Scientist: The target is PhnH, a phosphonate metabolism protein from an unclassified Synechococcus. The site is a patch of strands and loops that includes its C-terminal tail, and the binder is a nanobody.

Target sequence: MSKAYGPTPGLAEKQSQQVFRALVRALSYPGRLESFPARSLRQAFRLIGLTLVDGNVGVWAPSWLLSDLRGQDPRPVALEAADFVFAEQLESLPAGPDSLLALKRGTHLEPEAGATLILGAPLGRGSPVLLRGPGIAGEIQLAVGLPSLFWQLRSQILAYPLGVDILLTDGPQVVGLPRSVEVGGWAMS

Starting nanobody: QVQLQESGGGLVQAGGSLRLSCAASGFTISGYTMGWYRQAPGKEREFVAWISRGGSTAYADSVKGRFTISRDNAKNTVYLQMNSLKPEDTAVYYCARLPNFYPSDDDYWGQGTQVTVSS

Predicted starting complex, target first:
Amino acid sequence: MSKAYGPTPGLAEKQSQQVFRALVRALSYPGRLESFPARSLRQAFRLIGLTLVDGNVGVWAPSWLLSDLRGQDPRPVALEAADFVFAEQLESLPAGPDSLLALKRGTHLEPEAGATLILGAPLGRGSPVLLRGPGIAGEIQLAVGLPSLFWQLRSQILAYPLGVDILLTDGPQVVGLPRSVEVGGWAMS
Amino acid sequence: QVQLQESGGGLVQAGGSLRLSCAASGFTISGYTMGWYRQAPGKEREFVAWISRGGSTAYADSVKGRFTISRDNAKNTVYLQMNSLKPEDTAVYYCARLPNFYPSDDDYWGQGTQVTVSS
Repeated sequence: MSKAYGPTPGLAEKQSQQVFRALVRALSYPGRLESFPARSLRQAFRLIGLTLVDGNVGVWAPSWLLSDLRGQDPRPVALEAADFVFAEQLESLPAGPDSLLALKRGTHLEPEAGATLILGAPLGRGSPVLLRGPGIAGEIQLAVGLPSLFWQLRSQILAYPLGVDILLTDGPQVVGLPRSVEVGGWAMS
Repeated sequence: QVQLQESGGGLVQAGGSLRLSCAASGFTISGYTMGWYRQAPGKEREFVAWISRGGSTAYADSVKGRFTISRDNAKNTVYLQMNSLKPEDTAVYYCARLPNFYPSDDDYWGQGTQVTVSS
């Protein structure tokens, strides 16, 4: 079996822009499931990493992803110092959901220094939550397979403009939970 | 004092119907998202149905098309109409008041009502 190589530099550039636009849309229109050009969670992480990670940012990620991102000159750092955090599921973080408390939230002088969490999760199923905030007309609902403890801890670490932006993905889809979005309707027990 | 009182559970044959009610006291349901959850023996409590302040609804995949949540704000009561019941629906059903968008809200739960579906 043989495969013809491969796209020109213009095609690779178009794919990178396509991925970047999908991520921007996910954060600009929170709670909407955006199509993502990945068939698996690991492929999605690779595409997101190739788009967002370079030598100027700190990253916390699985070793397979750091290996795949070698060409980006990734800078692995401790969780507390990371600009980008990649976790295949909540349980992949060192203290599980409680690791959210360790993420950088930025400062009033540099709110952009807050971390971005890229987290694997089932999308389109699970207990719903209600979202409101910038980019949302009224209220919308979002079904994701995340435990109530996640929502509780997320609400604890936000004090706008400080906080963490979250991108959730199951591979083929991505959805954004920027720090500006309020979440309700989740059961705490 | 916030209270949620479920009623309407019981024993029913597969294919039958039941209507659960959740009467709230100590607060008005109009300002809150309300939900139904269920727990079978030895299993985790699971989401069944949810209705927002504005009336939008969501359902677990296992009950879609068979169960309907509704609210009557004037009676301060939430309902769960359960049709085409299956033995797998056997559980204790709990009504819940869910947190609003602001910090410091807690969820509140009723004591539950048993639903048993015989084959």

Colleague: The structures and binding outcomes are all predictions, with no measurements behind them. Numbering runs sequentially along each chain, not by an antibody scheme. Every mutation is in the nanobody, and any residue numbered above 119 belongs to the target.

Scientist: The first trial is Trp50Phe + Leu98Tyr + Asn100Tyr. In CDR2, Trp50 lies against the target's Pro128, Val129, Leu130 and Gln141 and hydrogen-bonds to the Gly185 backbone. In CDR3, Leu98 rests on Gly185 and Ala187, while Asn100 grazes Val183 and Gly184. What happens?

Colleague: Predicted binding is far weaker than for the starting design, which remains our reference, the best so far. No reliable pose emerges. Phenylalanine lacks tryptophan's hydrogen-bond donor and the tyrosines may crowd the tail, but those effects can't be separated.

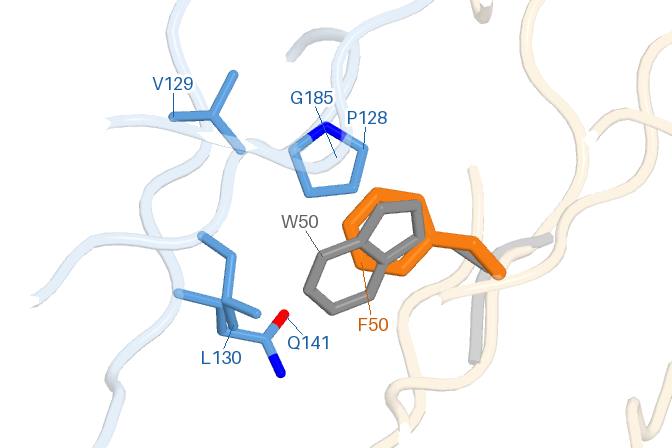
Trp50Phe is overlaid on the reference pose, with the old side chain gray, the new one orange, and target residues including Pro128, Leu130 and Gly185 blue. Throughout, dashed lines are the polar contacts of just the one model drawn; the text counts only contacts that most of the models share.

Scientist: What about Trp50Asn + Leu98Ala + Phe101His? Besides those same two positions, it changes CDR3's Phe101, which nestles among the target's Leu130 to Arg132, Glu139 and Glu182 to Gly184.

Colleague: It scores far below the reference and has no dependable placement. Three hydrophobic side chains become smaller or more polar, probably sacrificing too much packing.

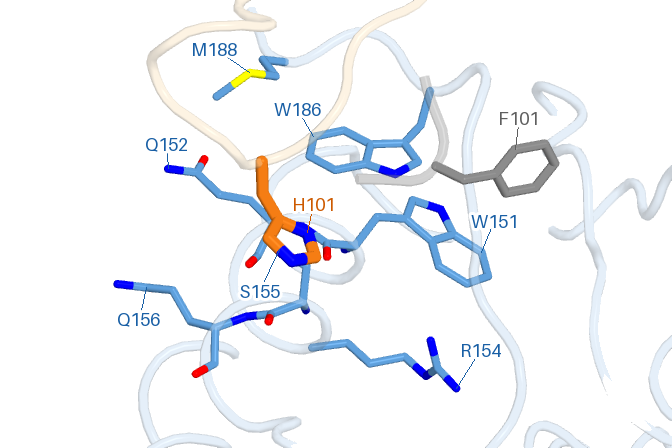
Phe101His is overlaid on the reference pose, with target Trp151, Ser155 and Trp186.

Scientist: And Ser56Gly + Leu98Ala + Asn100Asp? Ser56, in CDR2, only brushes the target's Gln141, while the other two lie along its tail.

Colleague: By the model, it is much less likely to bind, and its contacts are uncertain. Losing Leu98 is a plausible cause shared by these three trials, though none isolates it.

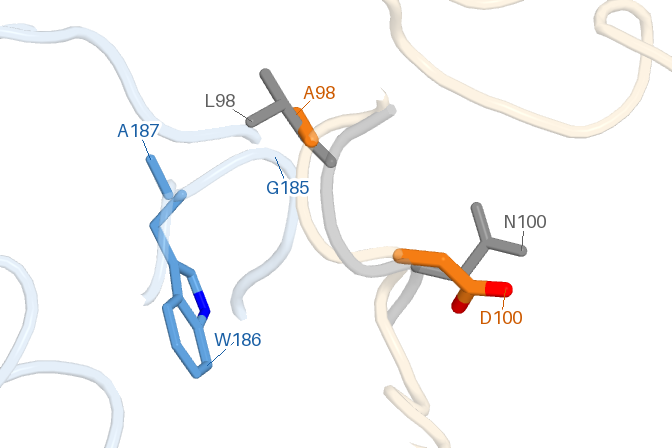
Leu98Ala + Asn100Asp is superimposed on the reference pose beside target Gly185, Trp186 and Ala187.

Scientist: Next is Gly54Arg alone. This CDR2 glycine has no consistent contact with the target.

Colleague: Predicted binding is much weaker. With no trustworthy pose, the contacts don't explain why.

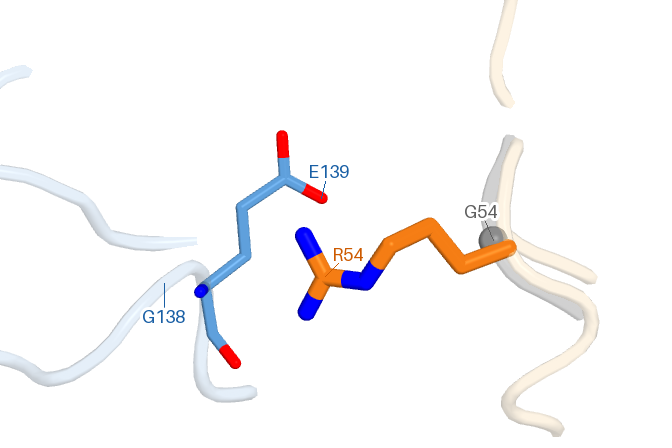
Gly54Arg is overlaid on the reference pose near target Gly138 and Glu139.

Scientist: How does Thr33Leu + Arg53Asn + Asp107Leu fare? CDR1's Thr33 touches the target's Gly185. CDR2's Arg53 forms a salt bridge with Glu139 but sits near the similarly charged Arg132. CDR3's Asp107 leans on Met188 and hydrogen-bonds to the backbone of Met188 and Ser189.

Colleague: That scores below the reference, without a settled pose. A leucine side chain cannot make aspartate's hydrogen bonds, which may be part of the cost.

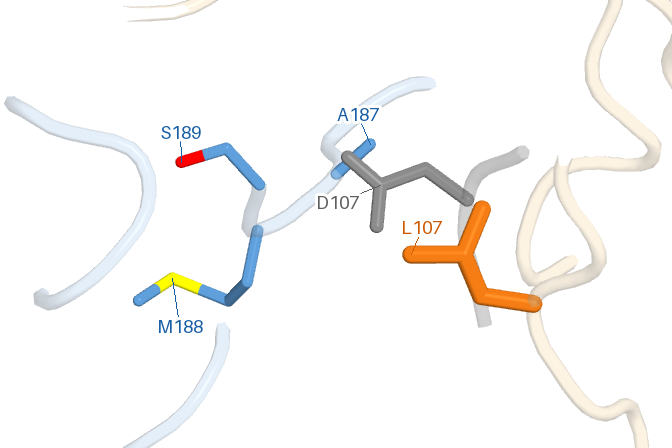
Asp107Leu is shown with target Ala187, Met188 and Ser189.

Scientist: Then comes Thr33Ile + Thr57Leu + Asn100Gln. Thr33 meets the target's Gly185, CDR2's Thr57 bonds through its backbone to Gln141, and Asn100 skims Val183 and Gly184.

Colleague: Predicted binding is stronger, and this becomes the reference. Ile33 covers both Gly184 and Gly185, Leu57 only brushes Gln141, and Gln100 stays peripheral. Trp50 loses its bond to Gly185, and the binder's Ser52 its packing against Leu130. Isoleucine may suit the exposed glycine backbone, though the credit belongs to the set.

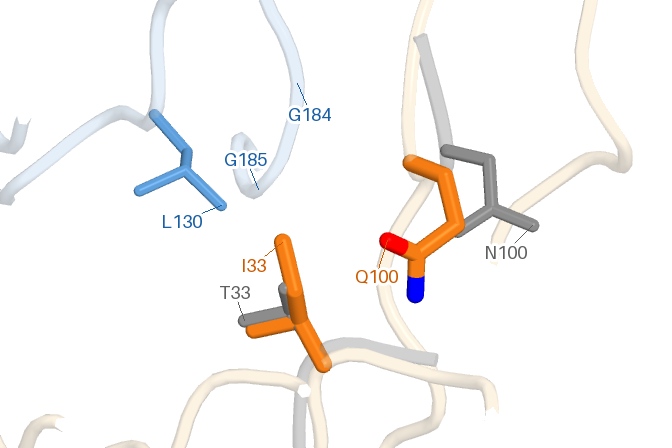
Thr33Ile + Asn100Gln appears with target Leu130, Gly184 and Gly185.

Scientist: From there, what of Gly54Arg + Gln100Asp + Tyr102Lys? Gly54 has no steady partner, Gln100 grazes the target's Val183 and Gly184, and CDR3's Tyr102 just reaches Glu182.

Colleague: The model finds it more likely to bind, so all three carry forward. Arg54 lies against Glu139, Asp100 keeps the light contacts, and Lys102 has no lasting one. Framework Phe47 gains contact with Ser127. Arginine may suit its acidic neighbour, but it did badly alone, so its effect seems to depend on the surrounding mutations.

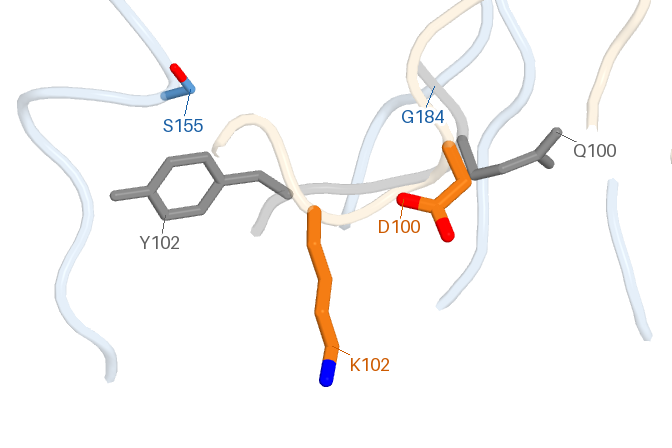
Gln100Asp + Tyr102Lys is drawn with target Ser155 and Gly184.

Scientist: And Trp50Met alone? Trp50 now hydrogen-bonds to the target's Pro128 backbone and presses against Pro128, Leu130 and Gln141.

Colleague: It scores below the reference. Met50 touches Pro128, Leu130 and Gly185, giving up Gln141 and the hydrogen bond. Ile33 gains Leu130 and Ser52 bonds to Glu139, while Phe101 loses Glu139. In this background, the losses apparently outweigh the gains.

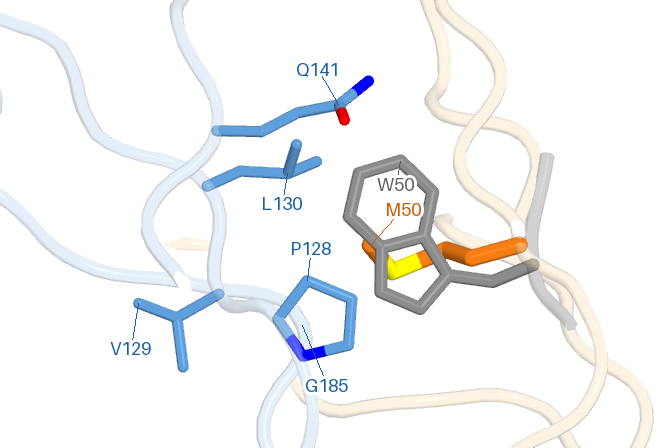
Trp50Met is shown among target Pro128, Leu130, Gln141 and Gly185.

Scientist: What about Trp50Val + Ser52Arg + Asp105Phe? Trp50 has those same contacts, CDR2's Ser52 skims the target's Leu130 and Glu139, and CDR3's Asp105 brushes Met188.

Colleague: Binding is predicted to be far weaker, with no convincing pose. Valine may be too short to fill tryptophan's space, and the other two may add awkward bulk.

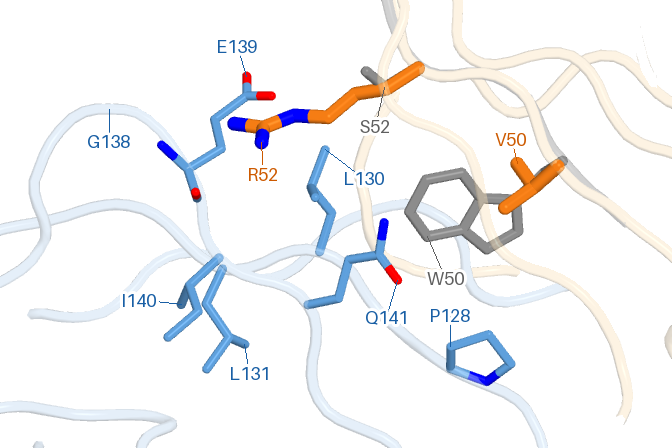
Trp50Val + Ser52Arg is overlaid on the reference pose with target Pro128, Leu130, Glu139 and Gln141.

Scientist: Now Asp107Leu by itself. Asp107 rests on the target's Met188 and hydrogen-bonds to the backbone of Met188 and Ser189, as well as to the serine itself.

Colleague: It is less likely to bind, by the model. Leu107 contacts Ala187 instead, the hydrogen bonds disappear, and Leu98 loses its own contact with Ala187. The tail's end seems to need a polar partner.

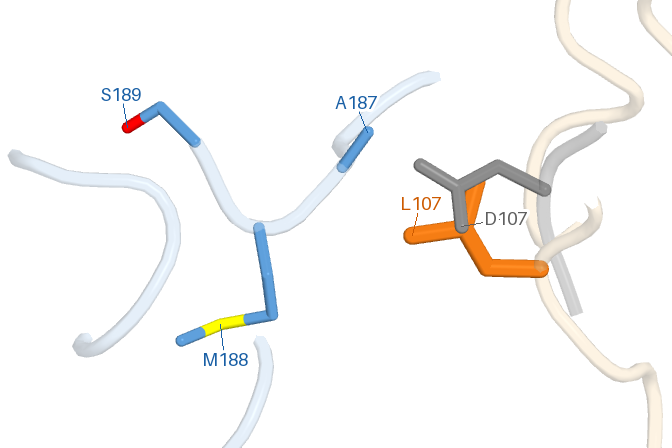
Asp107Leu appears beside target Ala187, Met188 and Ser189.

Scientist: And Asp107Trp, replacing the same tail-bonding aspartate?

Colleague: That scores far below the reference and can't be placed reliably. The large ring probably forfeits aspartate's bonds and crowds the tail too.

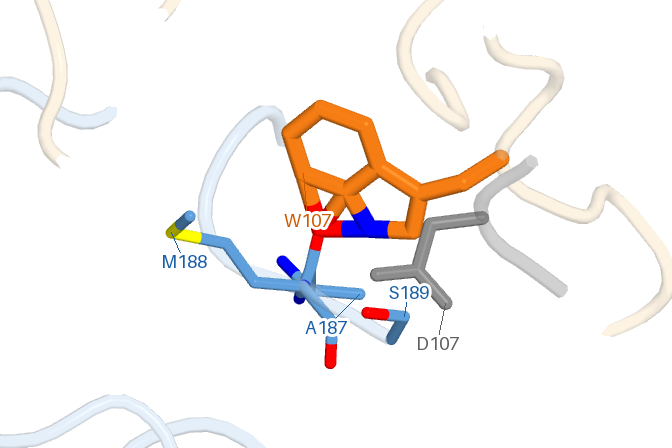
Asp107Trp is drawn with target Ala187, Met188 and Ser189.

Scientist: Next is Pro99Gln + Asp100Leu + Asp105Glu, all in CDR3. Pro99 shares a backbone hydrogen bond with the target's Gly185 and sits against Met188. Asp100 grazes Val183 and Gly184, and Asp105 grazes Met188.

Colleague: Predicted binding is much weaker, and the pose is uncertain. Proline's rigidity may hold the loop in shape for that backbone pairing, but the other mutations could also contribute.

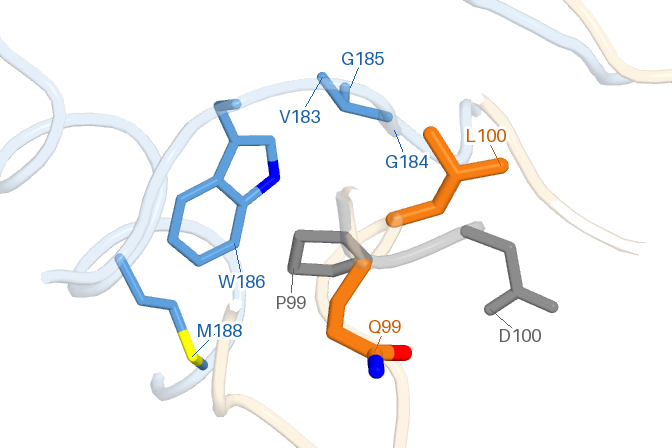
Pro99Gln + Asp100Leu is superimposed on the reference pose with target Val183 to Trp186 and Met188.

Scientist: What does Arg53Ser do? In this reference, Arg53 sits near the target's Arg132, without its original salt bridge to Glu139.

Colleague: It scores above the reference and replaces it. Ser53 hydrogen-bonds to Arg132, so the likely gain is a repulsion exchanged for a polar contact. Ser52 also bonds to Glu139. Some repulsion may remain, since Arg54 now lies against Arg132, and the Phe47 contact with Ser127 and the Phe101 contact with Glu139 drop away.

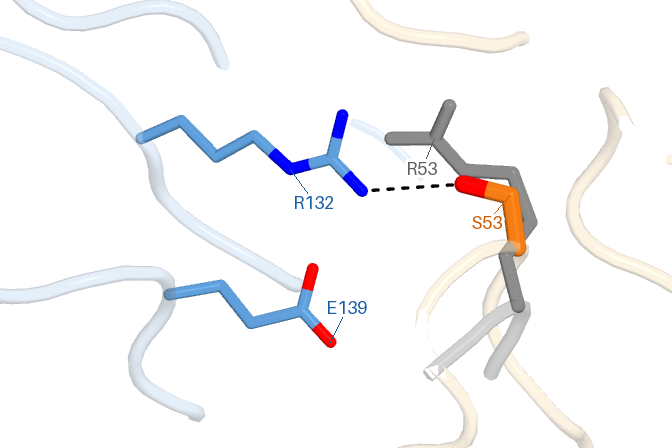
Arg53Ser is shown with target Arg132 and Glu139.

Scientist: How about Trp50Met + Ser56Thr + Lys102Pro? Trp50 covers the target's Pro128 to Leu130 and Gln141, bonding to the Pro128 backbone. Ser56 now touches and hydrogen-bonds to Glu139, and Lys102 has no regular partner.

Colleague: Predicted binding is stronger, making this the reference. Met50 spans Pro128 to Leu130 and Gly185, Thr56 keeps the Glu139 bond, and Pro102 brushes Glu182. Ile33 picks up Leu130, and Pro99 picks up Met188. Since methionine alone scored lower earlier, the gain may come from its companions, perhaps proline stiffening CDR3, or from a better fit alongside Ser53.

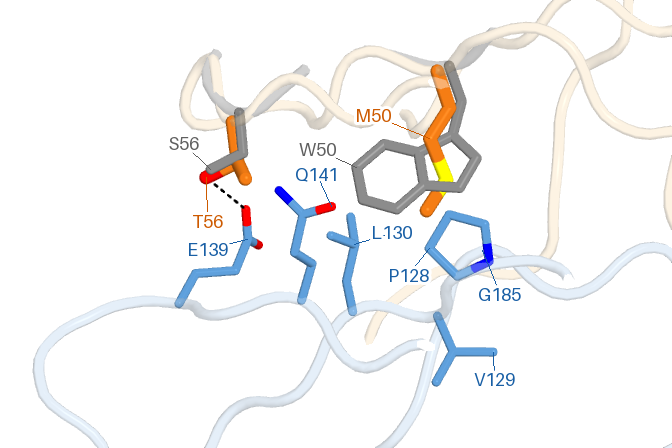
Trp50Met + Ser56Thr appears with target Pro128, Leu130, Glu139 and Gly185.

Scientist: And Met50Trp + Ser52Thr + Asp105Gly? Met50 has the contacts you just gave, Ser52 bonds to the target's Glu139, and Asp105 skims Met188.

Colleague: The model rates it less likely to bind. Trp50 keeps methionine's partners and adds a bond to Gln141, which Thr56 also touches. Thr52 retains the Glu139 bond and reaches Leu130, and Gly105 still skims Met188. However, Ile33 leaves Gly184 and Gly185, and Ser53 loses its bond to Arg132. Those contacts may matter more than the added ones.

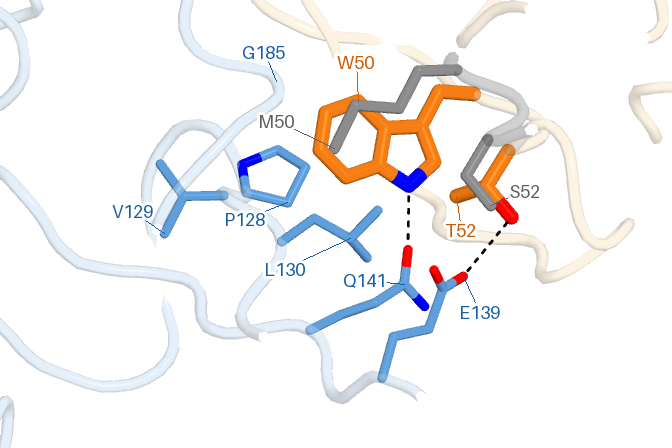
Met50Trp + Ser52Thr is drawn with target Pro128, Leu130, Glu139 and Gln141.

Scientist: What of Asp100Arg + Phe101Tyr + Asp105Ser? Asp100 lightly meets the target's Arg132, Val183 and Gly184. Phe101 sits between Leu130 to Arg132 and Glu182 to Gly184, and Asp105 brushes Met188.

Colleague: It scores far below the reference, with no reliable pose. Tyrosine's hydroxyl may not fit where phenylalanine sits, and Arg100 may repel the target's Arg132, though neither is tested alone.

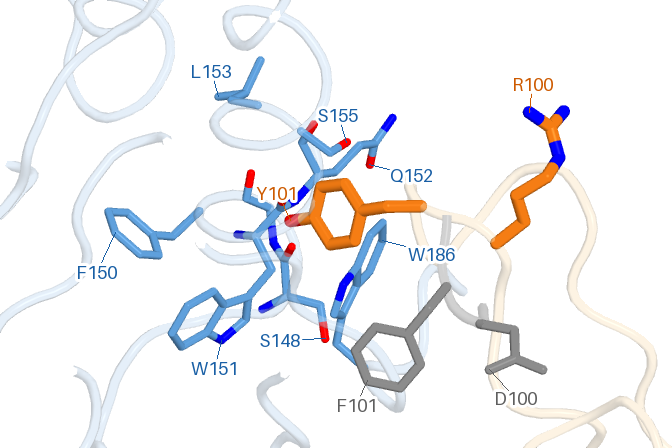
Asp100Arg + Phe101Tyr is overlaid on the reference pose with target Trp151, Ser155 and Trp186.

Scientist: Which design is best overall?

Colleague: The one carrying Thr33Ile + Trp50Met + Arg53Ser + Gly54Arg + Ser56Thr + Thr57Leu + Asn100Asp + Tyr102Pro. Its predicted binding is far stronger than the starting design's, and its interface is modelled with confidence.

Final nanobody: QVQLQESGGGLVQAGGSLRLSCAASGFTISGYIMGWYRQAPGKEREFVAMISSRGTLAYADSVKGRFTISRDNAKNTVYLQMNSLKPEDTAVYYCARLPDFPPSDDDYWGQGTQVTVSS

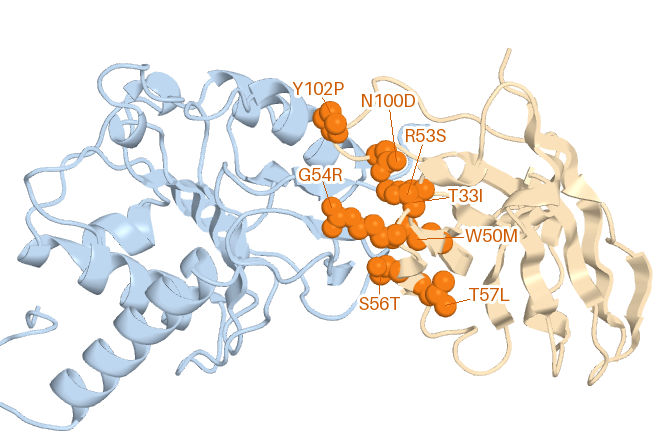
The whole final complex shows the target in pale blue and the binder in pale orange, with side chains that differ from the start as orange spheres.

Scientist: So what does this target want from a binder?

Colleague: The predictions favor a hydrophobic centre over the target's Pro128 to Leu131 and Val183 to Ala187, supplied by the binder's Ile33, Leu98, Phe101 and a large nonpolar residue at 50, methionine or tryptophan depending on context. Along the tail, they favor Pro99 pairing with the Gly185 backbone and Asp107 bonding to Met188 and Ser189, with framework Tyr37 and Trp109 against Ala187. Facing Arg132 and Glu139, they favor small hydroxyl side chains at 52, 53 and 56.

They argue against a bulky hydrophobic residue at 107 and against arginine at 53 once it lacks its salt bridge, both on the evidence of single mutations. Shrinking 50 to valine or asparagine, or replacing Leu98, Pro99 or Phe101, also looks risky, though only combined mutations support that. Arg54 and Met50 are favored only in combination, so each has to be judged with its neighbours.